Researcher: The target is a fucolectin-like protein from Cobitinae, with the sequence MTGRSFHSCGTAPEKKEAKSSAIKSVEGEGPGGQRRVEKVLKRVLESENVARRGTAIQPSTYSTFVAQNAIDGKRYGSGEAAYCSITGSVLSPWWRLDLQYIYEIGTVIITDRSDGLPDQTNGAEIRIGNSLENKGNNNTRCAITSGFLRGQTISYSCNGMEGRYVNVVMTGRTSHLSLCEVEVYGKRNF

The starting design is a minibinder with the sequence MTEEELLRRLSKSFGGVVSERFLAAARAFYAALKKKGALDNKRFSDDATLAEKFFRFADELYQ

Computed backbone of the complex, before any changes:
Amino acid sequence: MTGRSFHSCGTAPEKKEAKSSAIKSVEGEGPGGQRRVEKVLKRVLESENVARRGTAIQPSTYSTFVAQNAIDGKRYGSGEAAYCSITGSVLSPWWRLDLQYIYEIGTVIITDRSDGLPDQTNGAEIRIGNSLENKGNNNTRCAITSGFLRGQTISYSCNGMEGRYVNVVMTGRTSHLSLCEVEVYGKRNF
Amino acid sequence: MTEEELLRRLSKSFGGVVSERFLAAARAFYAALKKKGALDNKRFSDDATLAEKFFRFADELYQ
């Protein structure tokens, strides 16, 4: 269960001068820190958002907010409802992305609505796999979403899980499921 | 690409954010790209691609 985001308005700043010093000191670590930076950069440069190549469905659609809206490639500003997928209010709502090929998936990134309805995105399971049993909702769980407030983008490490299908599901709850952007960073597994 | 140009493009892509946390991450990203010789990667002419790589770099590094 992991997620991280940049919060420009959700965090009250302490005195900026003191925090600036602490951040810079972390960057100055020796050769071990440098190798980690280089490894992270290499991994980031070698993977792509494969969600934009896929197709998405959901069991029902609230108004015009179709499943495909979640993978239209608009992360920044995408928290406006017009750019979101939103299911009807149903029991165990879900959203499924078909990537068309099996990928080794490193990271899934989710953006929620900017108008303050985080219960429509928090508490969902991210599931990755190759089976369509139970609509894909029985595949292995990567993470459970948490920490959304309004218009945040949070990253979940899936540690190279292999899958063709990426599902987001709220098991056992009657709710809307809203997803304003879903990104999947991975590479084809040959 | 210069450090100032990179910071400006990233800030614009993230809605004008200029927090010290953001800037420190962006400078670390610049330094890493420079060391790898990747500042002139032609894919970085696309602001969306640049922002994507930066976000993932910063997120993984500062977990």
């Amino acid at each position: 269960m992991t997620g991280r985001s940049f919060h420009s308005c959700g965090t009250a700043p302490e005195k900026k001068e003191a925090k600036s010093s602490a951040i810079k000191s972390v960057e100055g670590e020796g050769p071990g820190g440098q190798r980690r930076v280089e490894k992270v950069l290499k991994r980031v440069l070698e993977s792509e958002n494969v969600a934009r190549r896929g197709t998405a469905i959901q069991p029902s659609t609230y108004s015009t907010f179709v499943a495909q809206n979640a993978i239209d490639g608009k992360r920044y500003g995408s928290g406006e409802a017009a750019y979101c997928s939103i299911t009807g209010s149903v029991l165990s709502p879900w959203w499924r992305l078909d990537l068309q090929y099996i990928y080794e998936i490193g990271t899934v990134i989710i953006t929620d609505r900017s108008d303050g309805l985080p219960d429509q995105t928090n508490g969902a399971e991210i599931r990755i796999g190759n089976s369509l049993e139970n609509k894909g909702n029985n595949n292995t769980r990567c993470a459970i979403t948490s920490g959304f407030l309004r218009g945040q983008t949070i990253s979940y490490s899936c540690n190279g899980m292999e899958g063709r299908y990426v599902n987001v599901v709220m098991t056992g709850r009657t709710s809307h499921l809203s997803l304003c952007e879903v990104e999947v960073y991975g590479k084809r597994n040959f | 690409m210069t450090e100032e140009e990179l910071l400006r493009r990233l800030s614009k892509s993230f809605g004008g954010v200029v927090s010290e946390r953001f800037l420190a991450a962006a400078r670390a990203f610049y330094a890493a790209l420079k060391k790898k010789g990747a500042l002139d990667n032609k894919r970085f002419s696309d602001d969306a691609t640049l922002a994507e790589k930066f976000f993932r770099f910063a997120d993984e590094l500062y977990q």

Modeller: Every structure and binding effect discussed here is a computed prediction, not a measurement.

Researcher: The first design combines R21→T and L61→S. The binder's R21 only grazes target I23, while L61, in helix 3, rests against target R36 and V37. What happens?

Modeller: Predicted binding is sharply reduced, and no reliable bound arrangement emerges. A small, polar serine probably cannot cover the nonpolar surface that leucine does, although the two substitutions are not separated. The starting design stays.

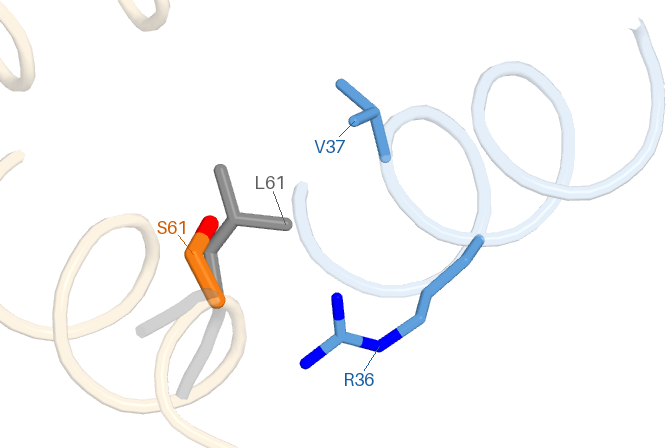
L61→S laid onto the earlier pose near target R36 and V37, with the old side chain gray, the new one orange and target residues blue. Dashes in these pictures mark polar contacts in a single prediction; the discussion ignores those that don't recur across predictions.

Researcher: What about F55→Y with D59→Q? In helix 3, F55 lies against target I109 and T153, and D59 hydrogen-bonds to target S155.

Modeller: The calculation strongly disfavors the pair and cannot place the binder with confidence. The added hydroxyl or the longer, uncharged side chain may fit this pose poorly, but neither can be singled out. Both are dropped.

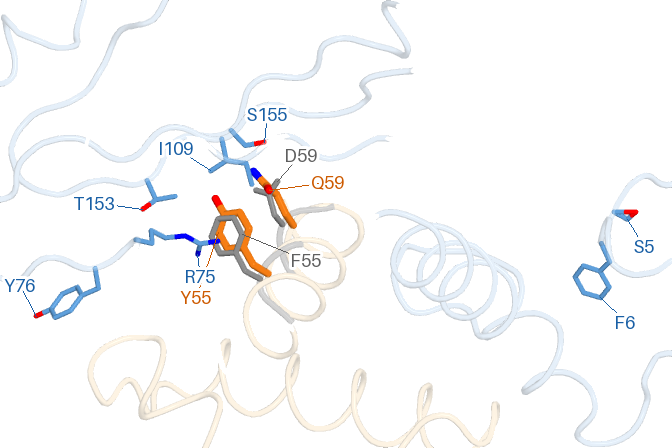
F55→Y and D59→Q, with target residues including I109, T153 and S155.

Researcher: Next are F14→L and K53→I. The binder's loop residue F14 contacts target Y76. K53, in helix 3, leans on target V44 and hydrogen-bonds to the backbone of V44 and S47.

Modeller: Together they are predicted to boost binding, and this becomes the best design so far. L14 only brushes target F6 and G10, while I53 keeps the V44 contact without the hydrogen bonds. The binder shifts, bringing its A32, E60 and Q63 against target L41, G106 and S157, respectively, and losing the salt bridge from its R43 to target E48. Isoleucine may suit the nonpolar V44, but this pair alone cannot establish that.

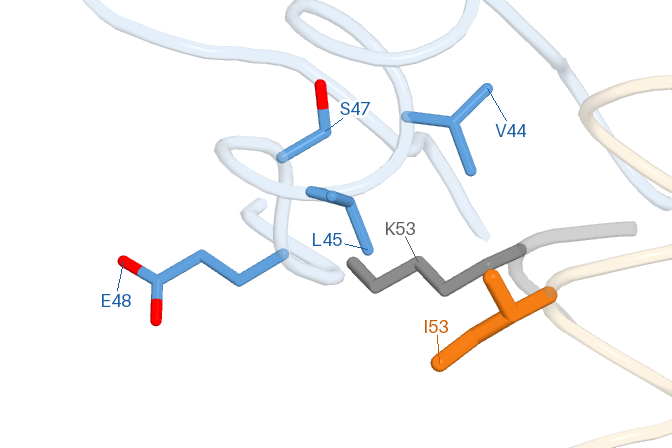
K53→I beside target V44, L45, S47 and E48.

Researcher: And I53→K on its own, keeping L14? The isoleucine sits against target V44.

Modeller: The modelled interaction gets much weaker. Lysine regains its hydrogen bonds to the backbone of target V44 and S47, but the binder moves, and its A32 and F55 lose contact with target L41 and F6. This isolates position 53: a nonpolar side chain appears to be worth more than those bonds, perhaps because burying a charge is costly. I53 is retained.

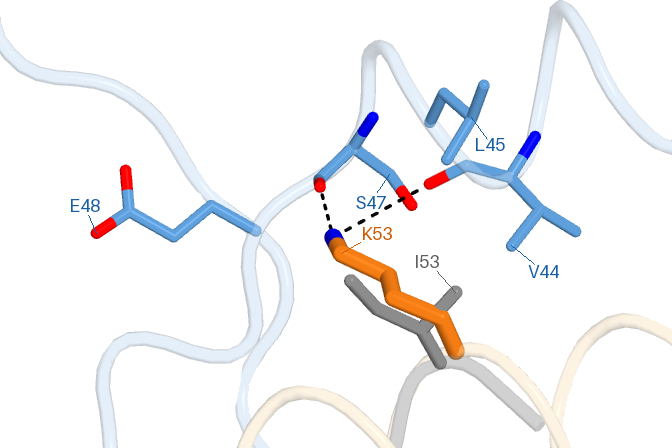
I53→K near target V44 and S47, with the old binder laid onto the new pose.

Researcher: How does K35→I fare? This helix 2 lysine lies along target E38 and forms a salt bridge with it.

Modeller: It is predicted to diminish binding, so lysine stays. The pose changes, and isoleucine still touches E38 but cannot pair with its charge. Losing that attraction is the likely cost.

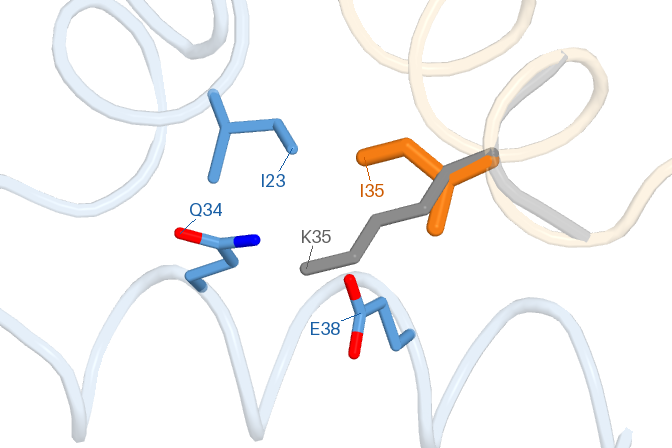
K35→I near target Q34 and E38, with the old binder laid onto the new pose.

Researcher: Now F55→R with D59→K. In the best design so far, F55 contacts target F6, and D59 hydrogen-bonds to target S8 and S155.

Modeller: Predicted binding is essentially unchanged, and the pair is not adopted. In a shifted pose, R55 finds no lasting partner and K59 hydrogen-bonds to the backbone of target S155. Neither original side chain seems essential here. The contacts don't explain why the milder substitutions at these positions fared so differently, though those were made in the starting design.

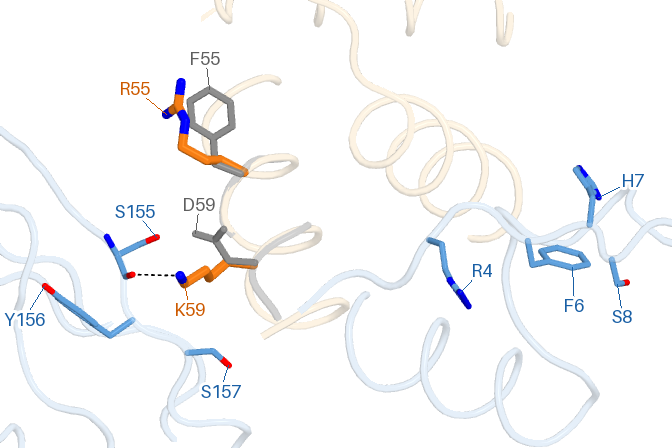
F55→R and D59→K, with target residues including F6, S8 and S155.

Researcher: What do R21→I and F22→W do? Both are in helix 2, where R21 touches target E17 and F22 just reaches target C9.

Modeller: They are predicted to be about neutral. I21 meets target K19, W22 meets target F6, and the binder's Y62 picks up target A22. However, the binder's E52 comes close to the similarly charged target E183, which might offset the added packing. Neither substitution is kept.

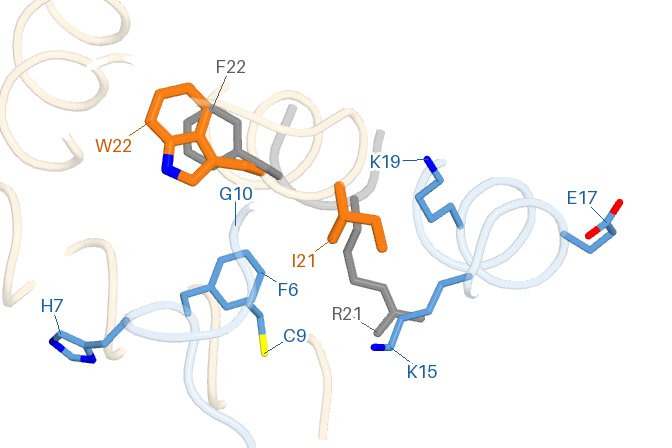
R21→I and F22→W, with target residues including F6, C9, E17 and K19.

Researcher: Then F54→Y, at a helix 3 position with no persistent target contact?

Modeller: The calculation shows no real preference. Tyrosine also stays clear of the target, although the binder moves and its K36 reaches target L41. The hydroxyl presumably has little to gain or disturb, and F54 remains.

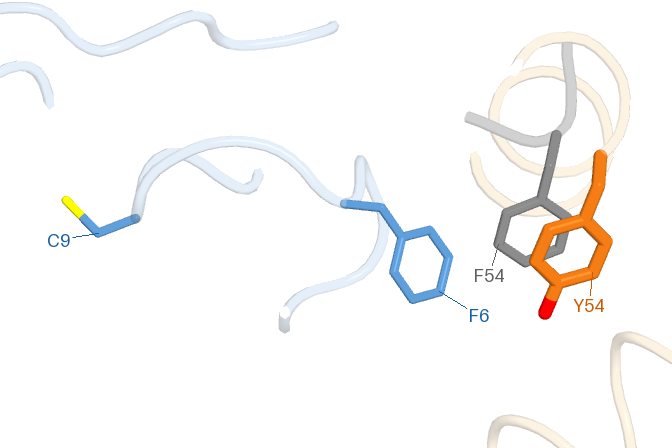
F54→Y, shown with target F6 and C9.

Researcher: Consider A24→F with E60→Q. The binder's A24, in helix 2, has no regular partner. E60, in helix 3, contacts target V40 and G106, forms a salt bridge with target R43, and hydrogen-bonds through its backbone to target R36.

Modeller: Predicted binding is reduced, so both are set aside. F24 reaches target E29. Q60 keeps the R36 and V40 contacts and hydrogen-bonds to target R43 and T107, but the pose shifts and the binder's L61 leaves target V37. A neutral amide may be a poor replacement for the charge pair, though F24 could also be responsible.

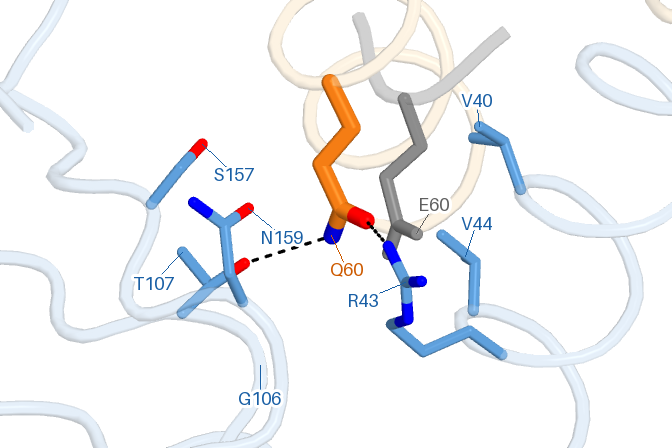
E60→Q among target V40, R43, G106 and T107.

Researcher: What about F57→D? This helix 3 ring sits against V37, V40 and L41 on a target helix.

Modeller: It is predicted to be highly deleterious, leaving no dependable pose. Aspartate removes the ring and brings a charge to a hydrophobic patch, where it would probably shed water with nothing to compensate. F57 stays.

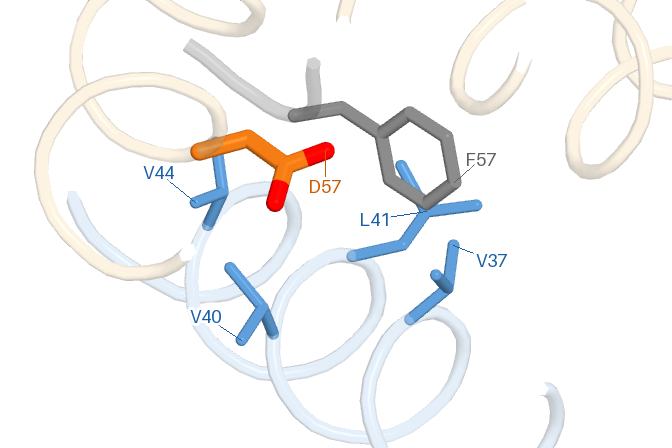
F57→D facing target V37, V40, L41 and V44.

Researcher: And A28→F, in helix 2, where alanine makes only a glancing contact with target V37?

Modeller: The modelled interaction gets weaker, and alanine is kept. The ring reaches target I23, E27 and V37, but the binder repositions. The extra contacts don't account for the loss; possibly the bulk disturbs the fit elsewhere.

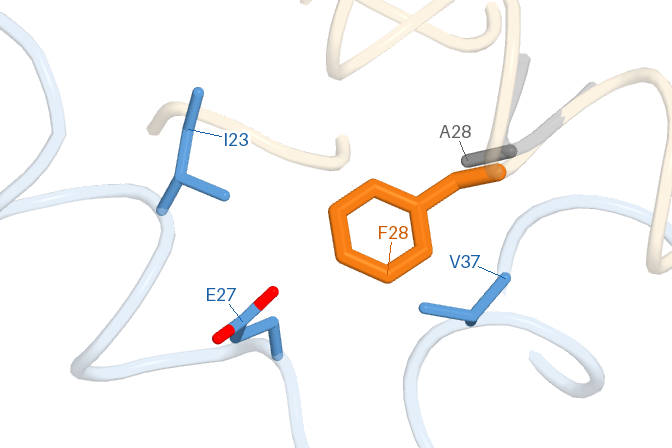
A28→F near target I23, E27 and V37.

Researcher: Next is R56→E. This helix 3 arginine lies against target V44, T107 and Y185, and hydrogen-bonds to the V44 backbone.

Modeller: That is predicted to diminish binding greatly, with no trustworthy placement of the binder. Glutamate is shorter and cannot donate that hydrogen bond, so it probably sacrifices both the packing and the polar anchor. R56 remains.

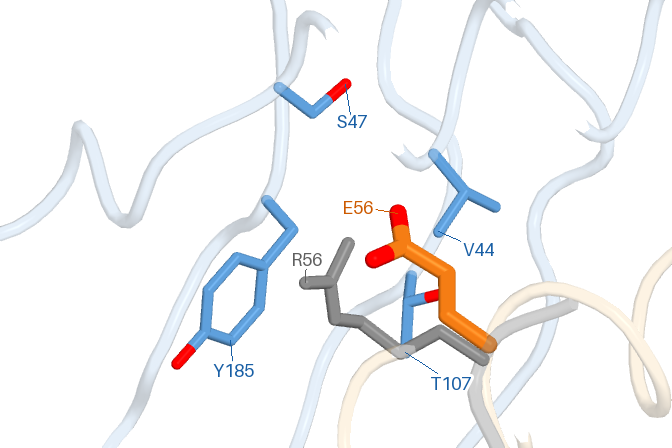
R56→E laid onto the earlier pose, near target V44, S47, T107 and Y185.

Researcher: How about I53→V with F57→Y? I53 contacts target V44, and F57 covers target V37, V40 and L41.

Modeller: The pair is heavily disfavored by the calculation, which settles on no convincing complex. Valine may cover V44 less well, or tyrosine's hydroxyl may be unwelcome on the hydrophobic patch. The latter would agree with the aspartate result, but the effects are not separated. Neither is carried forward.

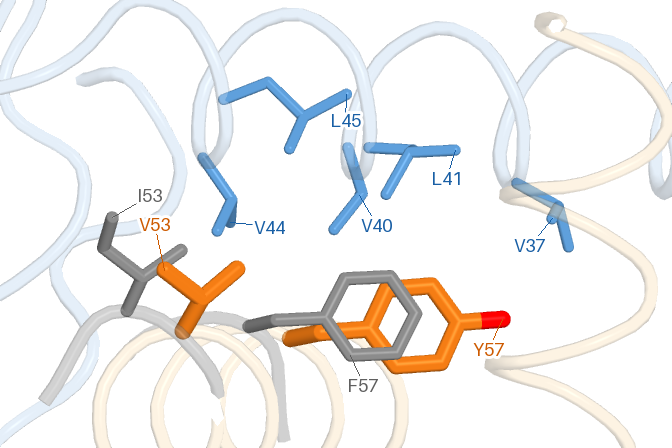
I53→V and F57→Y beside target V37, V40, L41, V44 and L45.

Researcher: What follows from F22→E with Y62→A? The binder's F22 skims target C9, and Y62, in helix 3, rests on target I23.

Modeller: These are predicted to be deleterious and are discarded. In the altered pose, E22 only brushes target F6, and A62 scarcely reaches target R4 and K24. The binder's E52 again approaches target E183. Lost aromatic packing could explain the result, as could charge repulsion.

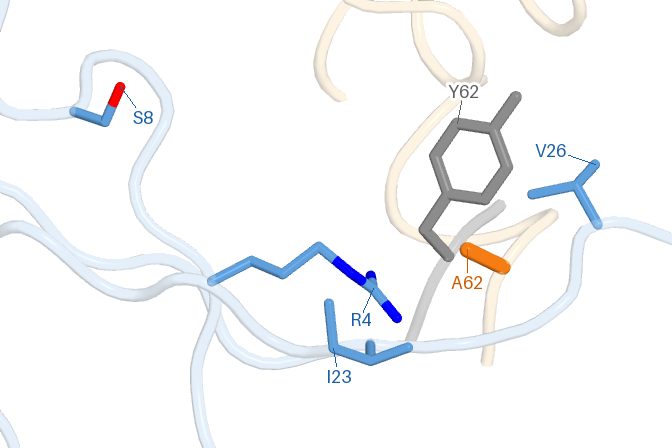
Y62→A, shown with target R4, S8, I23 and V26.

Researcher: Now L61→M. The leucine contacts target V37, and its backbone hydrogen-bonds to target R36.

Modeller: Predicted binding is improved, making this the best design so far. Methionine keeps the backbone bond and lies against target R36, V37 and V40, although the binder's A32 and K35 lose their packing with target L41 and E38. Its longer, flexible side chain probably follows the helix surface better. A need for nonpolar reach here would also fit the earlier serine design.

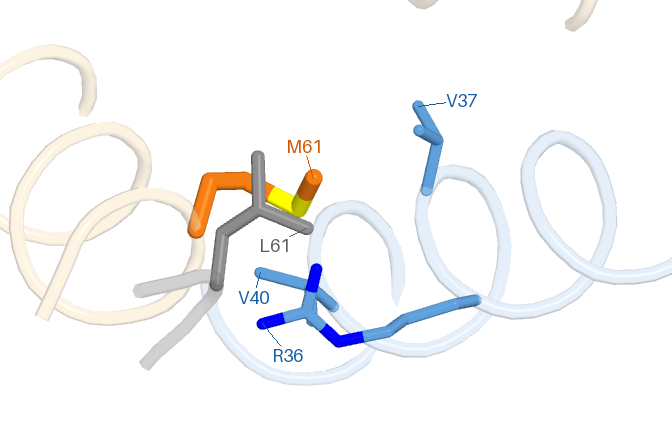
L61→M against target R36, V37 and V40.

Researcher: What about adding S13→Y and A58→S? S13, in helix 1, has no consistent target contact, and A58, in helix 3, touches target F6.

Modeller: The pair is predicted to be beneficial, and both join the best design so far. Neither new side chain holds a target contact. The binder shifts, its E52 loses a salt bridge to target R4, and its F55 leaves target F6. The contacts don't explain the gain, and neither substitution can take the credit alone.

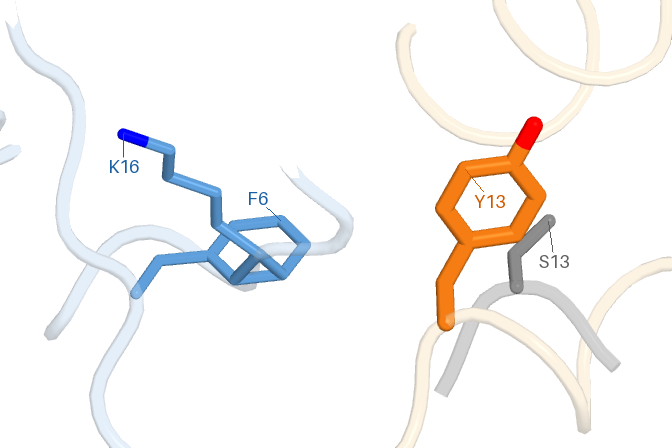
S13→Y with target F6 and K16, the old binder laid onto the new pose.

Researcher: And G15→Y with Q63→G? The binder's G15 is in a loop with no stable target contact, and its terminal Q63 rests against target S157.

Modeller: The modelled interaction becomes far weaker, so neither is kept. The pose changes, and neither Y15 nor G63 maintains contact with the target. Losing the S157 contact may matter, or the loop may need glycine's backbone freedom.

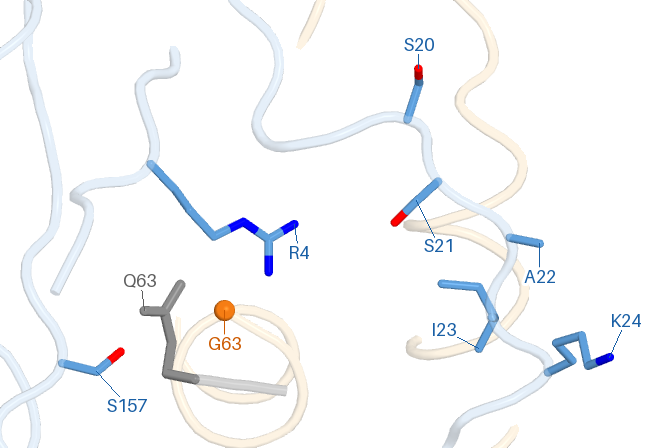
Q63→G, with target residues including I23, K24 and S157.

Researcher: Which design is best overall?

Modeller: The one carrying S13→Y, F14→L, K53→I, A58→S and L61→M. Its predicted binding is far better than the starting design's, and its interface is modelled with confidence. Its sequence is MTEEELLRRLSKYLGGVVSERFLAAARAFYAALKKKGALDNKRFSDDATLAEIFFRFSDEMYQ

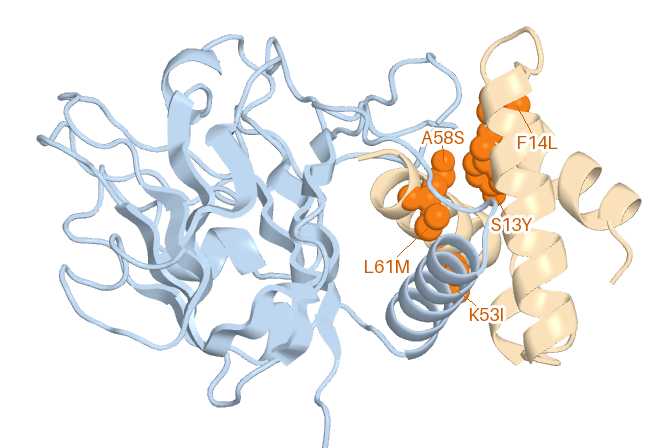
The final complex, with the target pale blue, the binder pale orange and side chains that differ from the start as orange spheres.

Researcher: What does this target want from a binder?

Modeller: The predictions favor nonpolar coverage of the target helix bearing V37, V40, L41, V44 and L45. That means isoleucine at binder position 53, phenylalanine at 57 and a long, flexible methionine at 61. The binder's F29, L33 and F44 also cover target L41 and L45, though they were never varied.

Around that patch, the predictions favor arginine at 56 against target V44, T107 and Y185, and lysine at 35 opposite target E38. Glutamate at 60, paired with target R43, also looks worth keeping, as do Y62 and Q63, but that evidence comes only from paired substitutions.

They disfavor lysine at 53, acidic side chains at 56 or 57, isoleucine at 35 and a bulky ring at 28. Even conservative changes at 53 and 57 are disfavored when made together, and added contacts alone do not reliably improve predicted binding.